# Nanobody variants against a bacterial peptidase

The target is a bacterial peptidase: MIKTFKHKGLEKLFELDDRSGIQPKHAEKLLDILDRLHASSQVEDMRYPGSRLHQLKGDRKNEWSVKVSGNWRVTFQFEDGNAYVVDYEDYH

The starting nanobody, numbered sequentially rather than by an antibody scheme: QLQLVESGGGLVQAGGSMRLSCAASGTGRMRVVGWHRQAPGKQRELVAKILFGLTDYDDSVKGRFTISRDNTKNTVYLQMNSLKVEDTAVYYCAASPGPRVPEYYWGQGTQVTVSS

Predicted structure:
Amino acid sequence: MIKTFKHKGLEKLFELDDRSGIQPKHAEKLLDILDRLHASSQVEDMRYPGSRLHQLKGDRKNEWSVKVSGNWRVTFQFEDGNAYVVDYEDYH
Amino acid sequence: QLQLVESGGGLVQAGGSMRLSCAASGTGRMRVVGWHRQAPGKQRELVAKILFGLTDYDDSVKGRFTISRDNTKNTVYLQMNSLKVEDTAVYYCAASPGPRVPEYYWGQGTQVTVSS
């Protein structure tokens, strides 16, 4: 289950379908990702076709990333069936 | 606007099985989907709900009913097994755009009658 968000716009989208804090073109894909993450019991449940699930490196090695579109990613920590610090960011 | 249409109801003998379908069309996102039922003279009650793959059931139907979802057909199902006379009700499909949004889109209902 998702326990915490870093990105306030993602939190509003997930909890209330409030799209004011994210790019409109990503809204449907973000909801698919967030609903799957919320229903996940293990991080490998996020390894679906096109997700590009991978663990980040260095100071972020406790974080995982899945692809939204282009260079945009959802990142999160995952422990004991729960997701934390869920964020939405553009990788360059 | 999201439109929901239930199908699959009818008459069935106690101990029998029945599958209800809820097809969605129109605009709007079907994230949280629930089956509710209303027996004669009673208030409408939640029977089962699904968010993606996460399911929850009323205690009276656990182990007998299964909610499932086919996103490719934008359809939610309620498989009802080991039916009892007390399961007799109008069954409604309802959808919410999020887990904290109190408003549901509602279907017209489908009658399920379980005879002894």

Every complex here is modeled, and every binding outcome is a prediction from those models, not a measurement.

## Pro99 to Tyr

Pro99 to Tyr, in the binder's CDR3, is worth noting because it is predicted to impair binding. Proline rests against target Glu15. The mutant trades that contact for a backbone hydrogen bond to the same residue, while binder Leu54 reaches target His38. These gains apparently do not replace proline's fit or the stiffness its ring gives the loop.

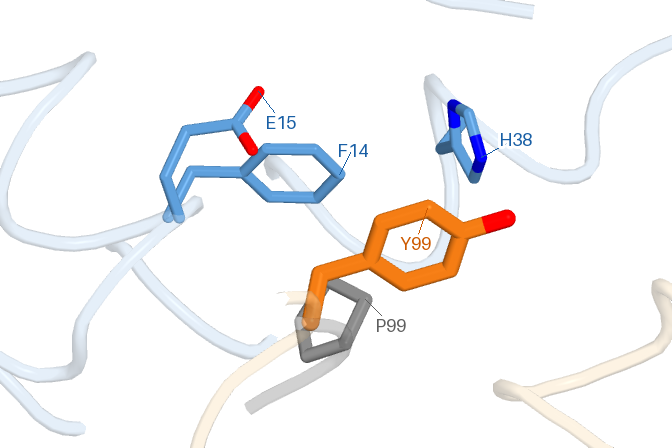
Pro99 to Tyr beside target Phe14, Glu15 and His38, with the old side chain gray, the new one orange and target residues blue. Each close-up shows one of several predicted models, with close polar atoms joined by dashes; the text goes by what most predictions agree on, which may be fewer bonds.

## Arg31 to Lys

Arg31 to Lys, applied to CDR1, yields a looser predicted binder. Arginine forms a salt bridge with target Asp35, hydrogen-bonds to the Phe14 backbone and lies against Phe14 and Leu31. Lysine pairs with target Asp32 and Asp35 but loses the other contacts, and the pose shifts. Charge alone seems insufficient without arginine's broad, hydrogen-bonding guanidinium group.

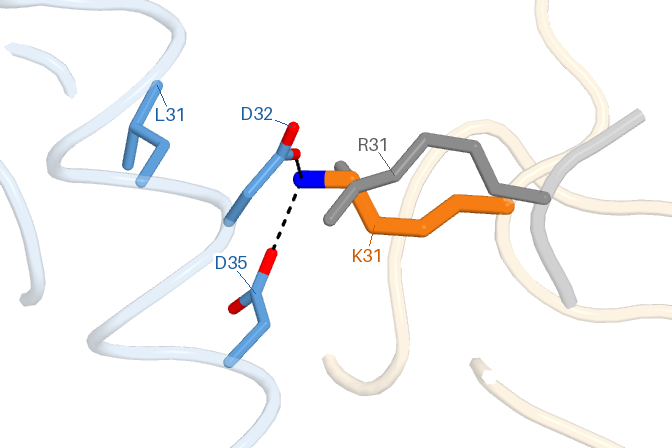
Arg31 to Lys near target Leu31, Asp32 and Asp35, with the parent laid onto the new pose.

## Arg100 to Tyr

Computed for Arg100 to Tyr in CDR3: much weaker binding. Arginine holds target Glu15 through a salt bridge, close packing and a backbone hydrogen bond. The mutant cannot be placed reliably on the target, so no new contacts are available to explain the drop.

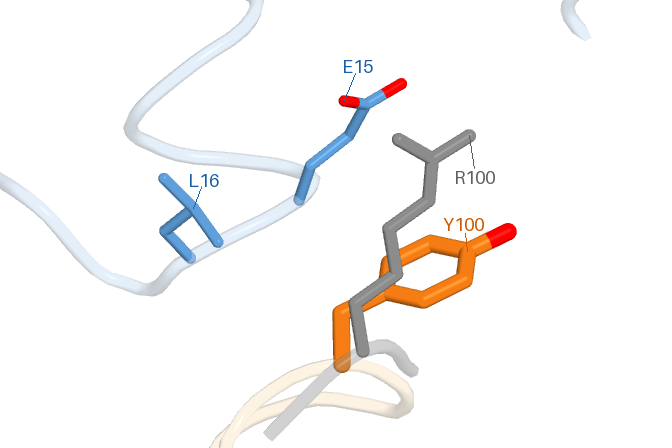
Arg100 to Tyr beside target Glu15 and Leu16.

## Val101 to Leu

Val101 to Leu in CDR3 deserves a look, because it improves predicted binding. Both side chains touch target Leu16, and binder Leu54 gains contact with target His38. The longer leucine may fit its hydrophobic neighbor more closely. This mutant becomes the parent.

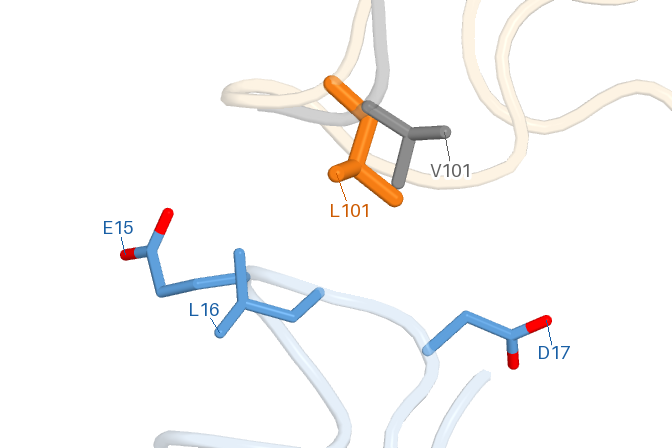
Val101 to Leu beside target Glu15, Leu16 and Asp17.

## Arg100 to His

Arg100 to His yields a binder predicted to be about equivalent to the parent. Histidine stays against target Glu15 and replaces the salt bridge with a hydrogen bond, suggesting that a full positive charge is dispensable here. The parent keeps Arg100.

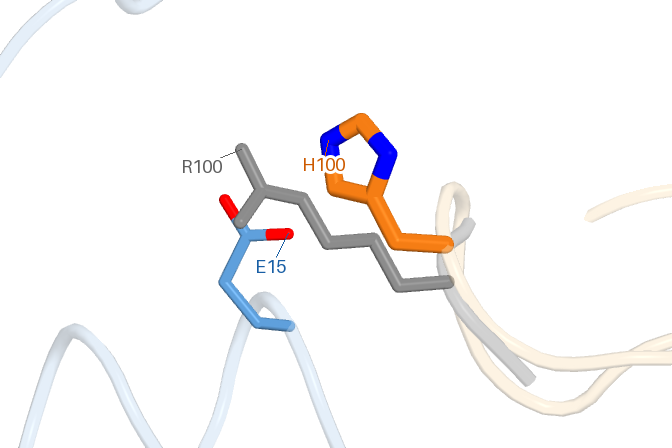
Arg100 to His beside target Glu15.

## Arg31 to Tyr

Computed for Arg31 to Tyr: weaker binding. The ring touches target Phe14, but arginine's hydrogen bond to that residue is gone, along with its Asp35 salt bridge and Leu31 contact. Binder Arg29 takes over the backbone bond and gives up its salt bridges to target Glu28 and Asp32. The cost probably reflects lost charge pairing across CDR1.

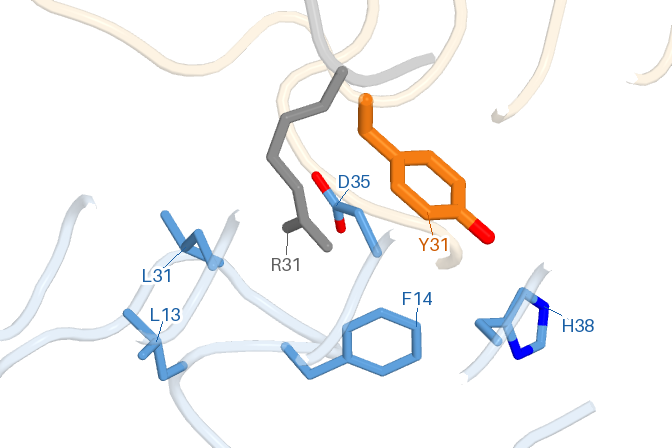
Arg31 to Tyr among target Leu13, Phe14, Leu31, Asp35 and His38.

## Arg100 to Tyr, with Leu101 present

Arg100 to Tyr merits a second look, because on this parent it leaves predicted binding about the same. Tyrosine keeps contact with target Glu15 without the salt bridge. The same change is very costly alongside Val101, so its effect appears to depend on the surrounding loop. It is not carried forward.

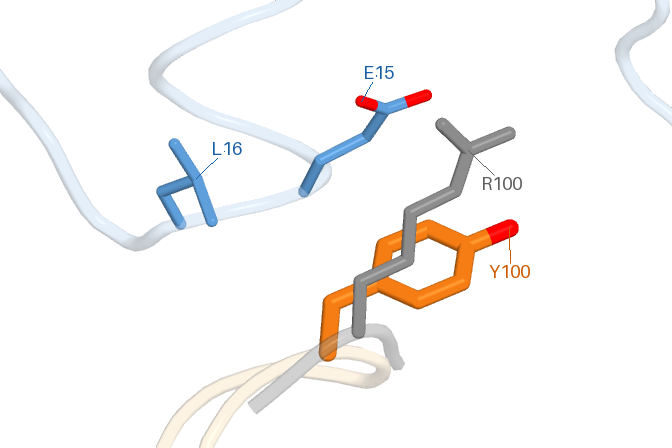
Arg100 to Tyr in the Leu101 parent, beside target Glu15 and Leu16.

## Gly53 to Thr

Gly53 to Thr, applied to CDR2, yields a tighter predicted binder. Either residue only grazes target Ala39, so direct contact does not explain the gain. Nearby, binder Leu51 settles against target Asp35, while binder Leu54 leaves target His38. Threonine may restrict a flexible backbone and so position its neighbors. Thr53 joins Leu101 in the parent.

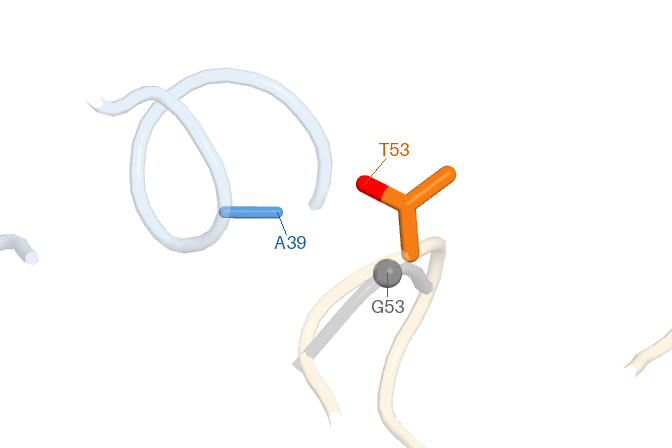
Gly53 to Thr near target Ala39.

## Leu54 to Arg

Computed for Leu54 to Arg in CDR2: essentially unaltered binding. Arginine keeps leucine's contact with target Ala39 and extends to target Met1, while binder Leu51 loses a contact with target His38. Gain and loss may cancel, and Leu54 stays.

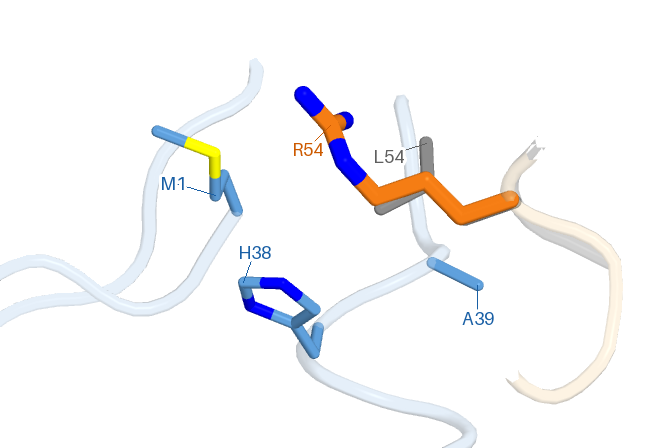
Leu54 to Arg near target Met1, His38 and Ala39.

## Arg31 to Ile

Arg31 to Ile is of interest because it sharply impairs predicted binding. A short, branched hydrocarbon cannot reproduce arginine's salt bridge to target Asp35 or its hydrogen bond to the Phe14 backbone. That is a plausible cause, though the modeled complex is too uncertain to confirm it.

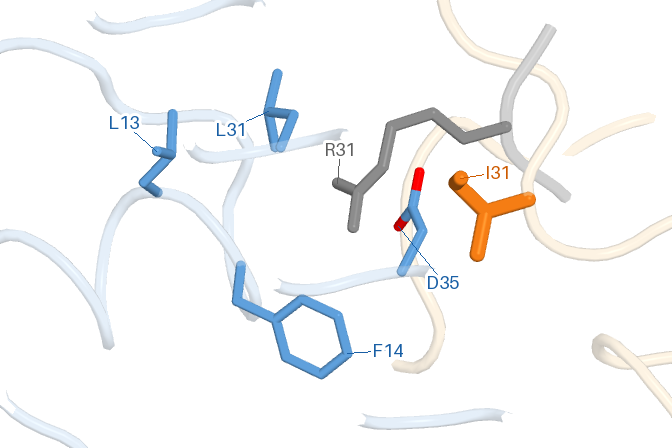
Arg31 to Ile among target Leu13, Phe14, Leu31 and Asp35.

## Arg100 to Gly

Arg100 to Gly yields a binder predicted to hold the target more tightly. The salt bridge and packing with target Glu15 give way to hydrogen bonds from glycine's backbone, including a link to the Glu15 backbone. Glycine's freedom of rotation may let the loop approach in a way that arginine, histidine and tyrosine favor less. The parent now carries Thr53, Gly100 and Leu101.

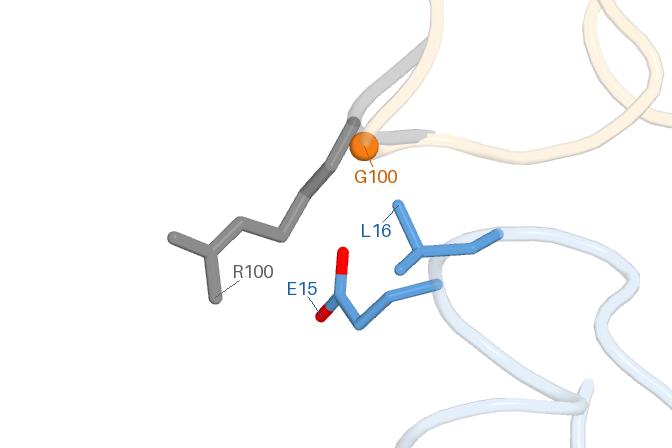
Arg100 to Gly beside target Glu15 and Leu16.

## Pro99 to Tyr, with Gly100 present

Computed for Pro99 to Tyr on this parent: much weaker binding. Proline sits against target Phe14 and Glu15. Tyrosine keeps those contacts, adds backbone hydrogen bonds to both and reaches target His38, so the contacts do not explain the loss. Proline's rigidity may matter even more beside a flexible glycine.

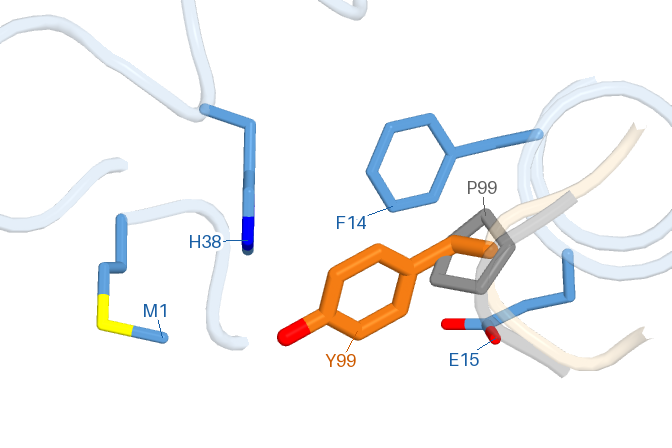
Pro99 to Tyr among target Met1, Phe14, Glu15 and His38.

## Leu51 to Ser

Leu51 to Ser in CDR2 is worth noting because it greatly weakens predicted binding. Leucine leans on target Asp35, the partner of binder Arg31, whereas the mutant has no dependable placement on the target. A small polar side chain may remove support around that salt bridge.

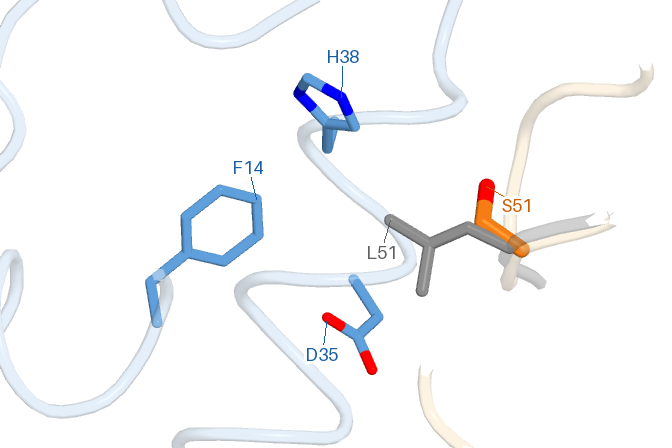
Leu51 to Ser, laid onto the parent's pose, near target Phe14, Asp35 and His38.

## Thr53 to Met

Thr53 to Met yields a looser binder in the model. Like threonine, methionine only brushes target Ala39, leaving the contacts uninformative. Since threonine outranks both glycine and methionine, its compact, branched shape may suit the loop.

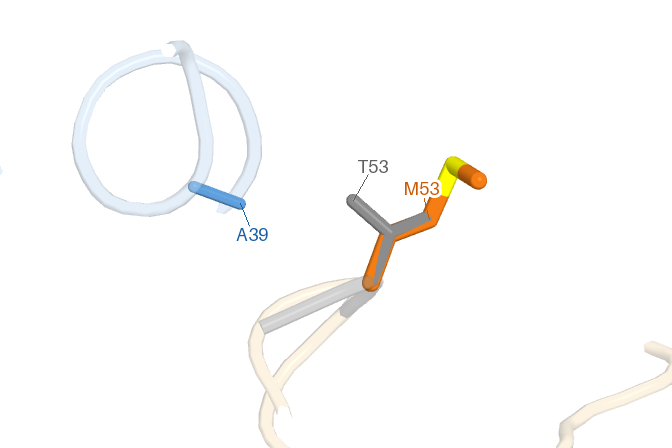
Thr53 to Met near target Ala39.

## Phe52 to Val

Computed for Phe52 to Val in CDR2: far weaker binding. Phenylalanine spans Asp35, Arg36 and Ala39 on a target helix. Valine no longer reaches Arg36, and binder Arg29 loses its salt bridge to target Asp32. The broad ring probably covers this surface in a way that also steadies CDR1.

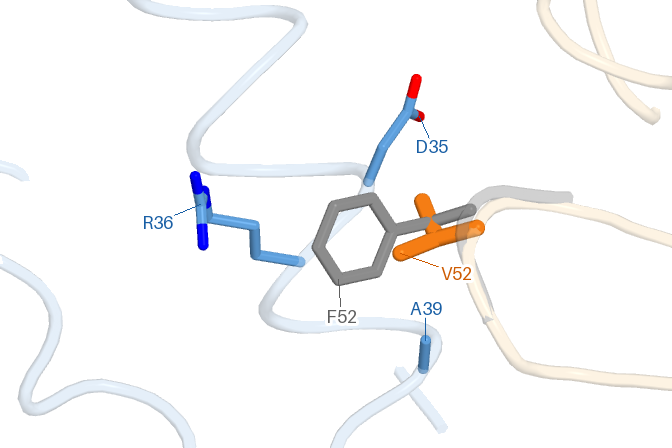
Phe52 to Val against target Asp35, Arg36 and Ala39.

## Leu54 to Ser

Leu54 to Ser deserves a look, because it reduces predicted binding. Both residues touch target Ala39, so no lost partner accounts for the result. Leucine and the tolerated arginine each offer more nonpolar surface than serine, which may be what this position needs. The parent is unchanged.

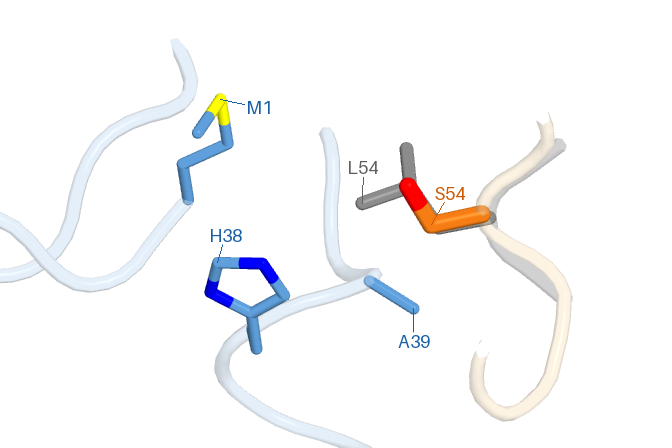
Leu54 to Ser near target Met1, His38 and Ala39.

## Gly53 to Thr, Arg100 to Gly and Val101 to Leu together

The best design of the series carries these three changes. Its modeled interface is confident, and its predicted binding is far better than that of the start.

Its sequence is: QLQLVESGGGLVQAGGSMRLSCAASGTGRMRVVGWHRQAPGKQRELVAKILFTLTDYDDSVKGRFTISRDNTKNTVYLQMNSLKVEDTAVYYCAASPGPGLPEYYWGQGTQVTVSS

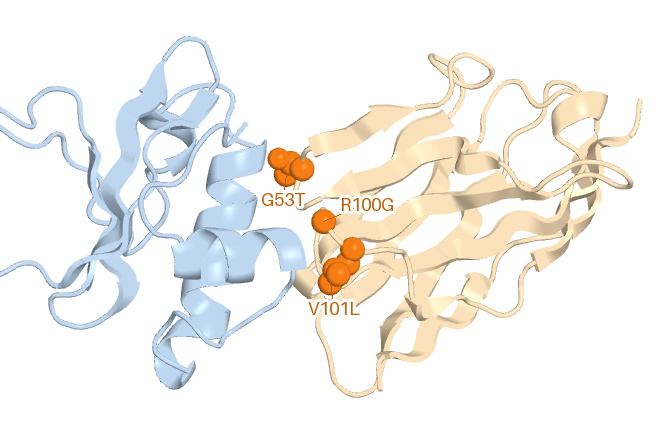
The whole final complex, with the target pale blue, the binder pale orange and the side chains that differ from the start as orange spheres.

## What the target wants from a binder

The predictions favor arginines in CDR1 facing the target's acidic helix. Binder Arg29, never varied here, pairs with target Glu28 and Asp32. Binder Arg31 links target Asp35 to the Phe14 backbone, and lysine, tyrosine and isoleucine all fall short in its place.

In CDR2 they favor substantial nonpolar side chains: Leu51 against target Asp35, aromatic Phe52 across target Asp35, Arg36 and Ala39, and leucine or arginine at binder position 54. Threonine is preferred at 53, probably for loop shape.

In CDR3 they favor Pro99 against target Phe14 and Glu15, Gly100 offering its backbone to target Glu15, and Leu101 against target Leu16. A salt bridge to that glutamate appears unnecessary. The changes to avoid, by these predictions, are replacing Arg31, shrinking Leu51, Phe52 or Leu54, putting methionine at 53, and exchanging Pro99 for tyrosine, even when it adds contacts.